The target is the S1 RNA-binding domain-containing protein of Francisella tularensis.

Target sequence, whose residues carry no prefix: ALSMKQLSEDPFKNFINIHPKGSLVTGKVTKVQDNGAVVMLDEDNNIDGFIRISEISAEHTKDVRDELSEGQQVEARIINIDAKKRRNTLS

Starting antibody Fv, numbered sequentially along its heavy (H:) and light (L:) chains: VH: EVQLLESGGGLVQPGGSLRLSCAVSGITSNIGKMNWVRQAPGKGLEWIGIIRNSGSTNYATWAKGRFTISRDNSKNTVYLQMNSLRAEDTAVYYCARNNTIRLRSKDMALWGQGTLVTVSS VL: DIQMTQSPSSVSASVGDRVTITCQSSPSISDYGLSWYQQKPGKAPKLLIYEASSLQSGVPSRFSGSGSGTDFTLTISSLQPEDFATYYCGGYDSSTRTSTFGGGTKVEIK

A model of the two together, with the target as the first chain:
């Protein structure tokens, strides 16, 4: 039988239940890399997502820093969920 | 509330130089992508150039070589350096900020009030 | 630089009229790069429509945008007295990473 502790134990699964694939989420860019950017989605539970460089611009830009900076609030759609690695892929 | 305020406009003689400032207030993050746009009296809008989050810039072909956009993130300010000014550069100069929330945004969502530059003998 | 050809250059219309303004790009552009702006005398431009057809927050629903590729349209479904203004399209060229405005359309109320 499930307990109240078991129902709240996995914040990643709770996040996915609220924000399934295809939903819009808002987050804060925490790191800008050559291949994309890390976005904090839930700071309390340390849930983040990743935006690949191809999703940041339809242009043929090669510099993520042209479009995004650390600390920037962004709205993005969840396009993939890797439950094993506990990572969201965003667009 | 984010606001943009241009300053530094005024009267300048032909051949002169002028640096305009665009101060960004009310933000807790970086400035974002910033544009300069001008409008001569009775004329339409004319895009000058953009400075991006990285500091990289792009300019309208007519502006290259005479106009330079720069930024100082510690002051939340963007600049337009204008050199070799001519009478046809007389205009109201606006700064405009792209939307910062939507990815791939190209729209100039927020505008300053403008600063007048008059190039005359 | 891309060309943004806007027409008509002016229109005189009555309150309640439907007003249509067009903007043609050469070459074609992505819908993400097309915006519409309103400017009243002595004021800065104001964003109305972004991404060709999306309504900016706080803009009345009588404003709408449509089109794609090379042909874009701004429509005011029922002109109001406060819509007396000049309207501009703005286009972004992803290949040069530059923007261009259309020549503007002055809407005058009879």
């Amino acid at each position: 039988a499930l307990s109240m502790k078991q129902l709240s134990e996995d914040p990643f699964k709770n996040f996915i239940n609220i924000h399934p694939k295809g939903s819009l989420v808002t987050g804060k860019v925490t790191k800008v890399q050559d291949n994309g950017a890390v976005v904090m989605l839930d700071e309390d539970n340390n849930i983040d997502g990743f935006i690949r460089i191809s999703e940041i611009s339809a242009e043929h830009t090669k510099d993520v820093r042209d479009e995004l900076s650390e600390g920037q609030q962004v709205e993005a759609r969840i396009i993939n969920i890797d439950a094993k690695k506990r990572r969201n892929t965003l667009s | 509330e984010v606001q943009l305020l241009e300053s530094g406009g005024g009267l300048v003689q032909p051949g002169g130089s002028l640096r305009l400032s665009c101060a960004v207030s009310g933000i807790t993050s970086n400035i974002g992508k910033m544009n300069w746009v001008r409008q001569a009296p009775g004329k339409g809008l004319e895009w000058i150039g953009i400075i991006r989050n990285s500091g990289s810039t792009n300019y309208a072909t007519w502006a290259k070589g005479r106009f330079t956009i720069s930024r100082d993130n510690s002051k939340n300010t963007v600049y337009l350096q204008m050199n070799s000014l001519r009478a046809e550069d007389t205009a109201v100069y606006y700064c405009a900020r792209n939307n910062t929330i939507r990815l791939r945004s190209k729209d100039m969502a927020l505008w300053g009030q403008g600063t007048l530059v008059t190039v005359s003998s | 630089d891309i060309q943004m050809t806007q027409s008509p250059s002016s229109v005189s219309a009555s309150v309640g009229d439907r007003v249509t303004i067009t903007c043609q790009s050469s070459p074609s552009i992505s819908d993400y790069g097309l915006s519409w702006y309103q400017q009243k005398p002595g004021k800065a431009p104001k964003l109305l429509i972004y991404e060709a057809s999306s309504l900016q927050s706080g803009v009345p629903s009588r404003f709408s945008g449509s089109g794609s590729g090379t042909d874009f349209t701004l429509t005011i479904s029922s002109l109001q007295p406060e819509d007396f203004a000049t309207y501009y399209c703005g286009g972004y060229d992803s290949s040069t990473r530059t923007s261009t405005f259309g020549g503007g359309t002055k809407v005058e109320i009879k």

Every structure and outcome here is a computed prediction, plausible but not confirmed by measurement.

Round 1 makes the swap L:S94G in CDR-L3, where L:Ser94 rests against Glu59 in a target loop. The variant scores level with the starting design. Glycine has no side chain and only grazes Glu59, which suggests that the serine's contact is worth little here. The starting design remains the baseline, the best design so far and the one on which each new swap is made.

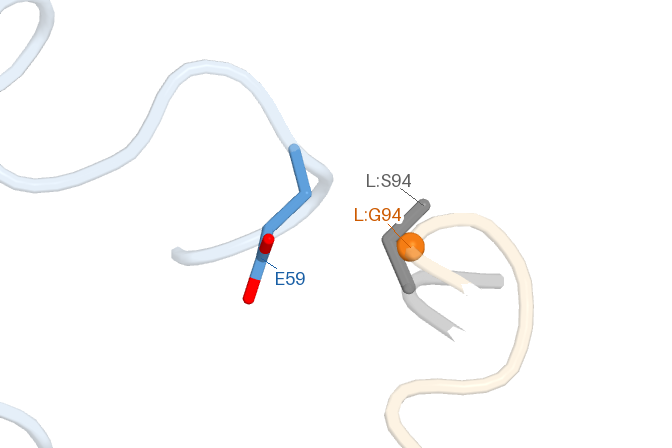
L:S94G is shown beside Glu59, with the old side chain in gray, the new one in orange and target residues in blue. The close-ups each come from a single predicted structure, whose polar contacts are dashed; the text counts only contacts that most of the models share.

Round 2 moves to CDR-H2 with H:S56H, replacing a serine that hydrogen-bonds to Asp66 on a target helix. This design is predicted to bind more tightly and becomes the baseline. H:His56 keeps the hydrogen bond and also lies against Asp66. The gain probably comes from a ring that covers more surface while remaining polar enough to partner a carboxylate.

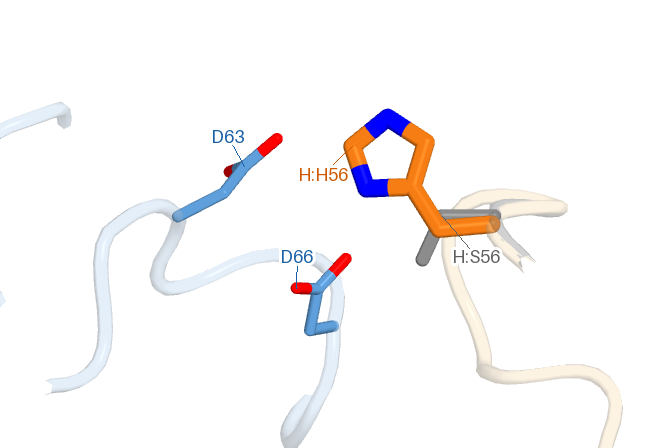
H:S56H is shown with target residues Asp63 and Asp66.

In round 3, H:T100S removes a methyl group from a CDR-H3 threonine that has a backbone hydrogen bond to Gln72. The ranking hardly moves, and the baseline stands. H:Ser100 makes the same bond, as one might expect of a main-chain interaction, so the methyl appears dispensable.

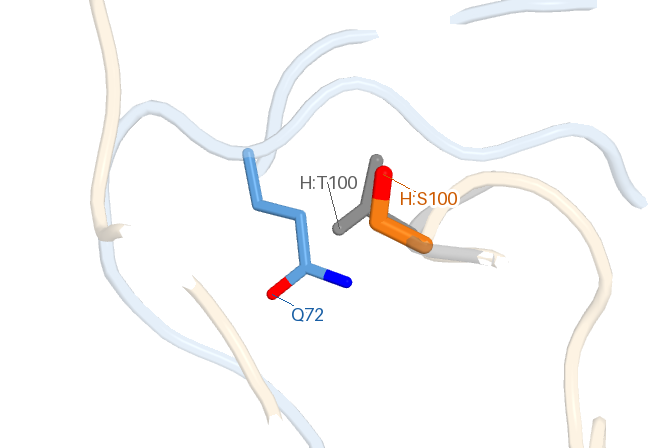
H:T100S is shown next to the target's Gln72.

Round 4 tries H:N53P in CDR-H2. H:Asn53 shares a backbone-to-backbone hydrogen bond with Asp66, sits against Asp66, Glu67 and Leu68, and hydrogen-bonds to Ser69 and Gln72. The proline variant outperforms the baseline in silico and is carried forward. H:Pro53 retains only the packing against Asp66, while L:Arg97 gains close contact with that same aspartate. These thinner contacts at H:53 do not explain the improvement. One possibility is that proline, whose ring restricts the backbone, holds the loop in a shape suited to the target helix.

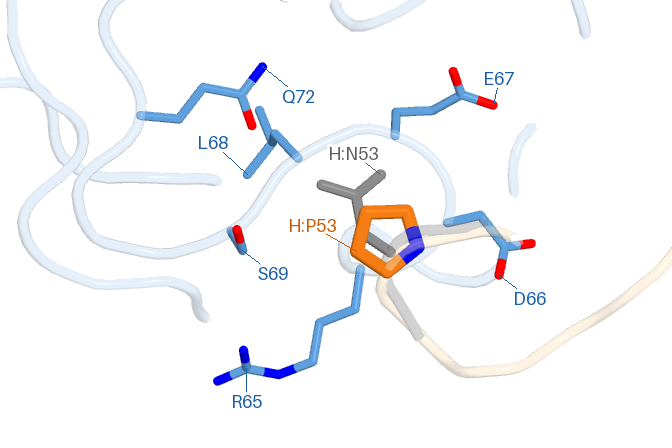
H:N53P is shown with the target's Arg65, Asp66, Glu67, Leu68, Ser69 and Gln72.

Round 5 brings H:L103A to CDR-H3, where the leucine nestles against the target's hydrophobic Leu68 and Val74. The design scores below the baseline, so leucine stays. H:Ala103 merely brushes Ile56, Glu67 and Leu68, and its neighbors lose contacts too: H:Ile101 with Val74, and H:Arg104 with Ser57. Alanine is probably too small to fill this nonpolar patch and keep the surrounding loop seated.

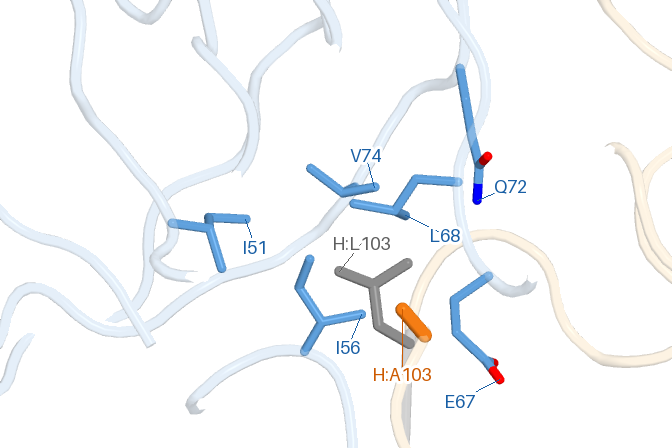
H:L103A is shown among target residues Ile51, Ile56, Glu67, Leu68, Gln72 and Val74.

One residue away, round 6 makes H:R102W, replacing an arginine that has only a glancing contact with Glu75 on a target strand. The variant ranks far worse and is dropped. The modelled complex is too uncertain for any new contacts to be read from it. The large aromatic group might disturb CDR-H3, or the lost positive charge might matter near so acidic a surface. Either way, sparse contacts do not guarantee that a residue is free to change.

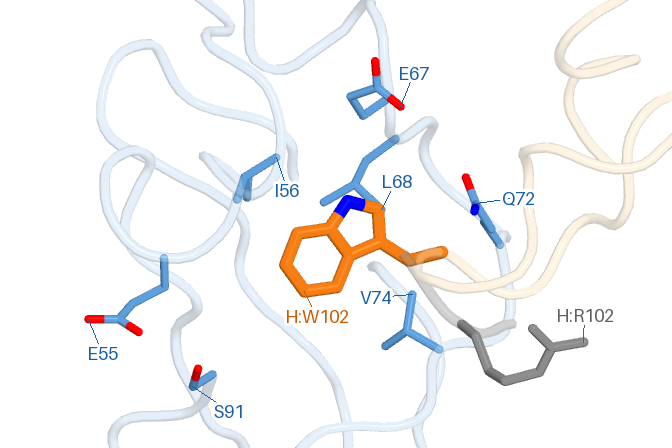
H:R102W is shown with the target's Glu55, Ile56, Glu67, Leu68, Gln72, Val74 and Ser91.

Round 7 tests H:S54N in CDR-H2. H:Ser54 fits against Arg65 and Asp66, bonding backbone to backbone with the former and hydrogen-bonding to the latter. The swap is predicted to weaken binding and is not kept. H:Asn54 preserves those interactions and adds a hydrogen bond to Asp63, but H:His56 loses its packing against Asp63 and Asp66, and H:Ser29 parts from Gly71. The longer side chain seems to win its extra bond at the expense of the fit elsewhere.

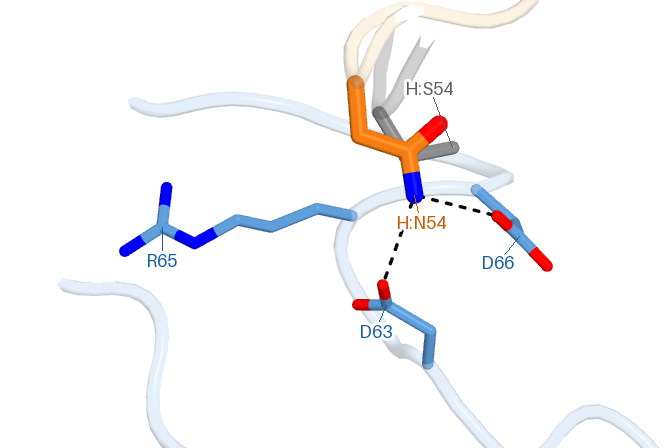
H:S54N is shown beside target residues Asp63, Arg65 and Asp66.

Round 8 repeats L:S94G, now on a baseline carrying H:His56 and H:Pro53, in which L:Ser94 only skims Glu59. The variant is superior by the score and becomes the baseline. L:Gly94 touches Glu59 just as lightly, so the contacts offer no explanation, although glycine's backbone freedom may help CDR-L3 settle. Set beside round 1, the result suggests that a swap's value can depend on the rest of the design.

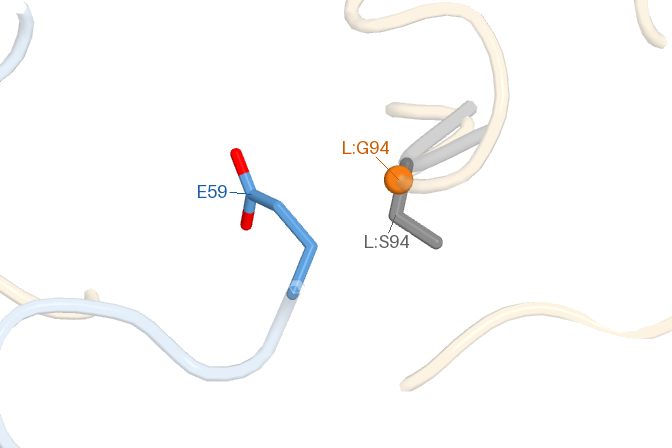
L:S94G is shown near the target's Glu59.

In round 9, H:R104K exchanges one positive side chain for another in CDR-H3, where the arginine leans on Ser57 in a target loop. Tighter binding is predicted, and the lysine joins the baseline. H:Lys104 still meets Ser57, while H:Ile101 shifts its packing from Val74 to Gln73 and L:Tyr32 of CDR-L1 comes up against Ala58. The benefit may therefore be indirect, with the slimmer lysine letting nearby residues adjust while the charge is preserved.

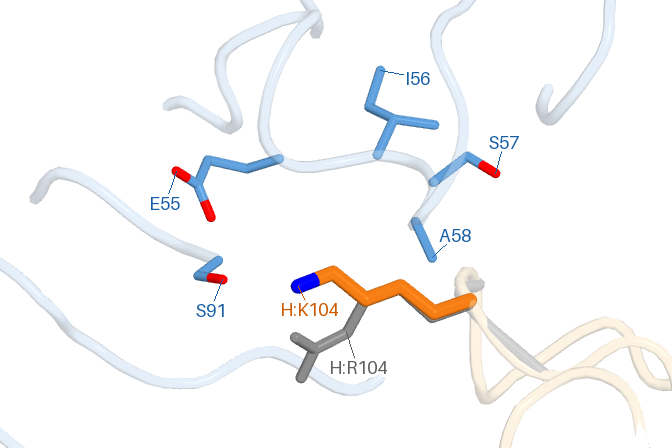
H:R104K is shown with target residues Glu55, Ile56, Ser57, Ala58 and Ser91.

Round 10 makes H:L103K, putting a lysine where the CDR-H3 leucine contacts Leu68 and Val74. This design underperforms in silico, leaving the baseline unchanged. H:Lys103 lies along Ile51 and Ile56 and hydrogen-bonds to the backbone of Glu75 and Ser91. Drawing a charged amine out of water and into largely nonpolar surroundings is costly, and the new bonds probably fail to repay that cost.

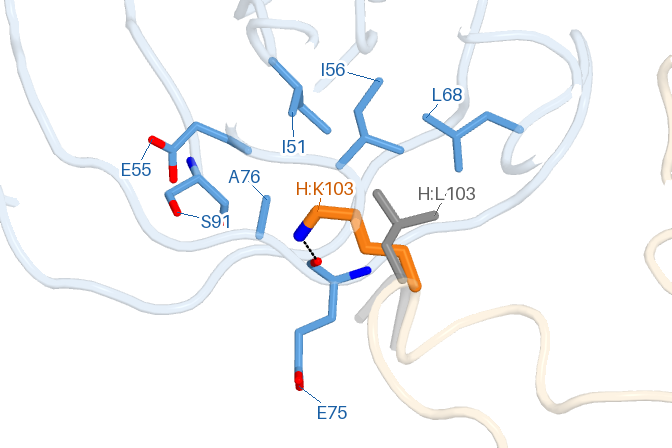
H:L103K is shown amid the target's Ile51, Glu55, Ile56, Leu68, Glu75, Ala76 and Ser91.

Round 11 revisits H:T100S, with the threonine now resting against Gln72 as well as making its backbone hydrogen bond. The two designs rank about equally, and threonine is retained. H:Ser100 keeps both interactions, H:Ile101 trades Gln73 for Val74, and H:Lys104 gains a salt bridge to Glu55. These rearrangements bring no clear net gain, and the methyl again looks unimportant.

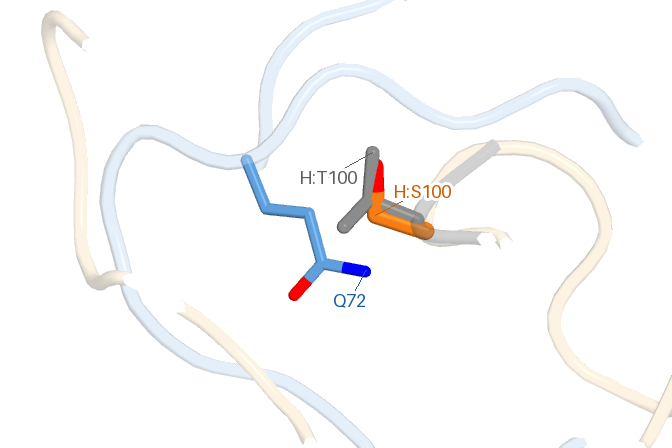
H:T100S is shown alongside target residue Gln72.

Round 12 applies H:T100V to the same threonine at Gln72, keeping its branched shape but exchanging the hydroxyl for a methyl. By the score, the result is inferior, and it is set aside. H:Val100 holds the same contacts with Gln72. H:Ile101 moves from Gln73 to Val74, but it also does so with serine, so that shift alone is an unlikely cause. Taken together, the swaps at H:100 suggest that the polar hydroxyl matters, perhaps through interactions with water or within the loop.

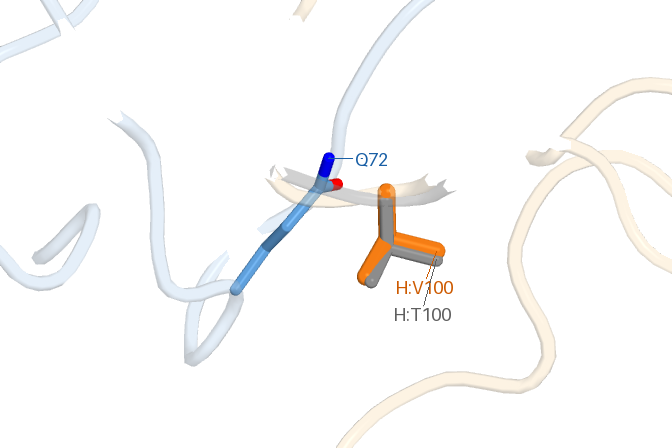
H:T100V is shown alongside target residue Gln72.

Round 13 returns to CDR-H2 with H:P53F, where the proline currently touches Asp66 and Leu68. The variant ranks worse, so proline remains. H:Phe53 restores the backbone hydrogen bond with Asp66 and spreads across Asp66, Glu67, Leu68, Ser69 and Gln72. Elsewhere, H:Lys104 reaches Glu55 and H:Ile101 exchanges Gln73 for Val74, while H:Ser29 loses Gly71 and L:Tyr32 loses Ala58. Asparagine and phenylalanine both touch more of the target than proline yet rank below it, which supports the idea that loop shape matters most here.

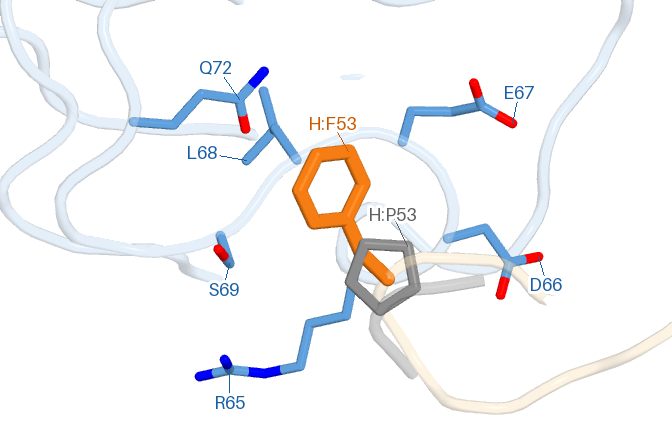
H:P53F is shown with target residues Arg65, Asp66, Glu67, Leu68, Ser69 and Gln72.

In round 14, H:N30T alters a CDR-H1 asparagine that lies against Ser69 in a target loop. Predicted binding is essentially unchanged, and so the baseline keeps asparagine. H:Thr30 maintains the contact and adds a hydrogen bond to Ser69. That bond may do little more than replace one that each partner could make with water.

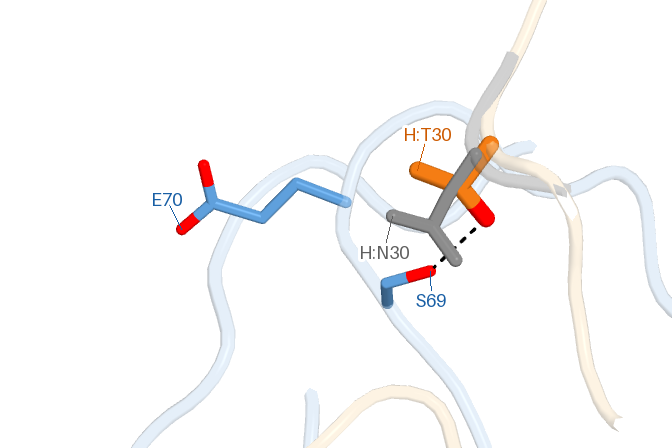
H:N30T is shown near the target's Ser69 and Glu70.

Round 15 tries H:L103H, placing a ring where the leucine meets Leu68 and Val74. It performs on a par with the baseline in silico and is not adopted. H:His103 keeps both contacts, extends to Ile51 and Ile56, and hydrogen-bonds to the Ile56 backbone. H:Lys104 leaves Ser57 for a salt bridge with Glu55 and a hydrogen bond to Ser91. Histidine is bulkier than alanine and, unlike lysine, usually neutral, which may be why it can stand in for leucine.

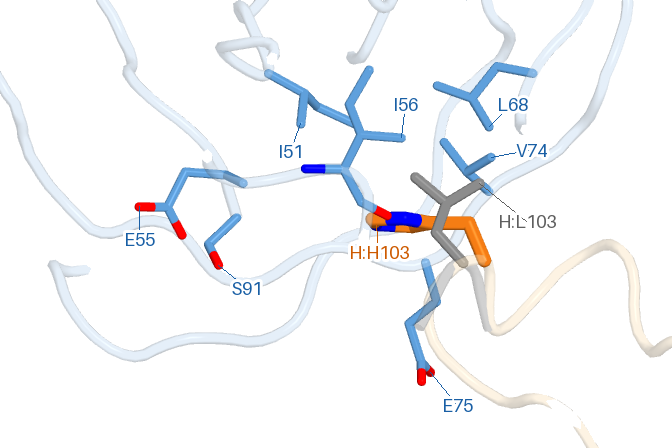
H:L103H is shown among the target's Ile51, Glu55, Ile56, Leu68, Val74, Glu75 and Ser91.

Round 16 makes H:S54W, replacing the CDR-H2 serine that touches and hydrogen-bonds to both Arg65 and Asp66. The design is predicted to bind more weakly, and serine stays. H:Trp54 rests against Arg65 alone, with the hydrogen bonds gone. Since asparagine also falls short, this position probably suits only a small side chain.

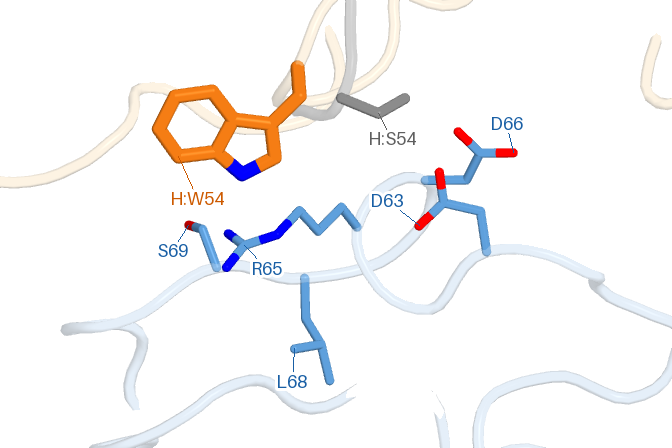
H:S54W is shown with target residues Asp63, Arg65, Asp66, Leu68 and Ser69.

The best design overall is the baseline set in round 9, which carries H:N53P, H:S56H, H:R104K and L:S94G. It ranks far better than the starting antibody, and its interface is predicted with confidence.

Its sequence is: VH: EVQLLESGGGLVQPGGSLRLSCAVSGITSNIGKMNWVRQAPGKGLEWIGIIRPSGHTNYATWAKGRFTISRDNSKNTVYLQMNSLRAEDTAVYYCARNNTIRLKSKDMALWGQGTLVTVSS VL: DIQMTQSPSSVSASVGDRVTITCQSSPSISDYGLSWYQQKPGKAPKLLIYEASSLQSGVPSRFSGSGSGTDFTLTISSLQPEDFATYYCGGYDGSTRTSTFGGGTKVEIK

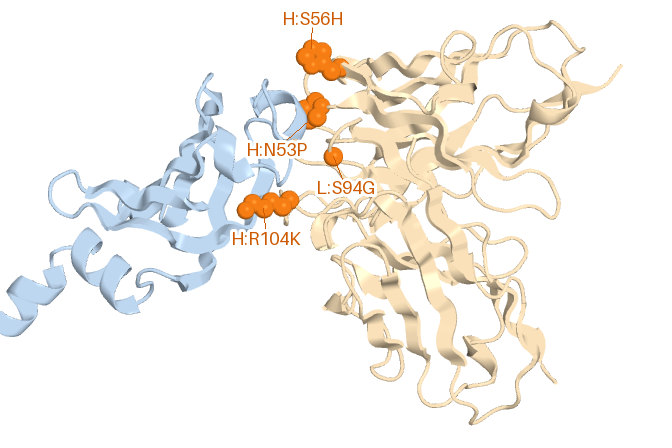
The whole final complex is shown with the target in pale blue, the binder in pale orange and the side chains that differ from the start as orange spheres.

The predictions favor a binder that meets this target's acidic Glu59, Asp66 and Glu67 with positive charge. H:Lys33, H:Arg52, H:Lys106 and L:Arg97 supply the salt bridges, L:Tyr92 hydrogen-bonds to Glu59, and H:Ile101 pairs its backbone with the strand at Glu75, though no swap tests these residues. Against the helix around Asp66, the preferred CDR-H2 has a rigid proline at H:53, a small hydrogen-bonding serine at H:54 and a polar histidine ring at H:56. In CDR-H3, the predictions favor a hydroxyl-bearing residue at H:100, arginine retained at H:102, a sizeable uncharged leucine or histidine at H:103 against Leu68 and Val74, and lysine over arginine at H:104. Glycine at L:94 helps once the CDR-H2 swaps are present, and H:30 accepts asparagine or threonine. The changes to avoid, on this computed evidence, are phenylalanine at H:53, larger residues at H:54, valine at H:100, alanine or lysine at H:103 and, above all, tryptophan at H:102.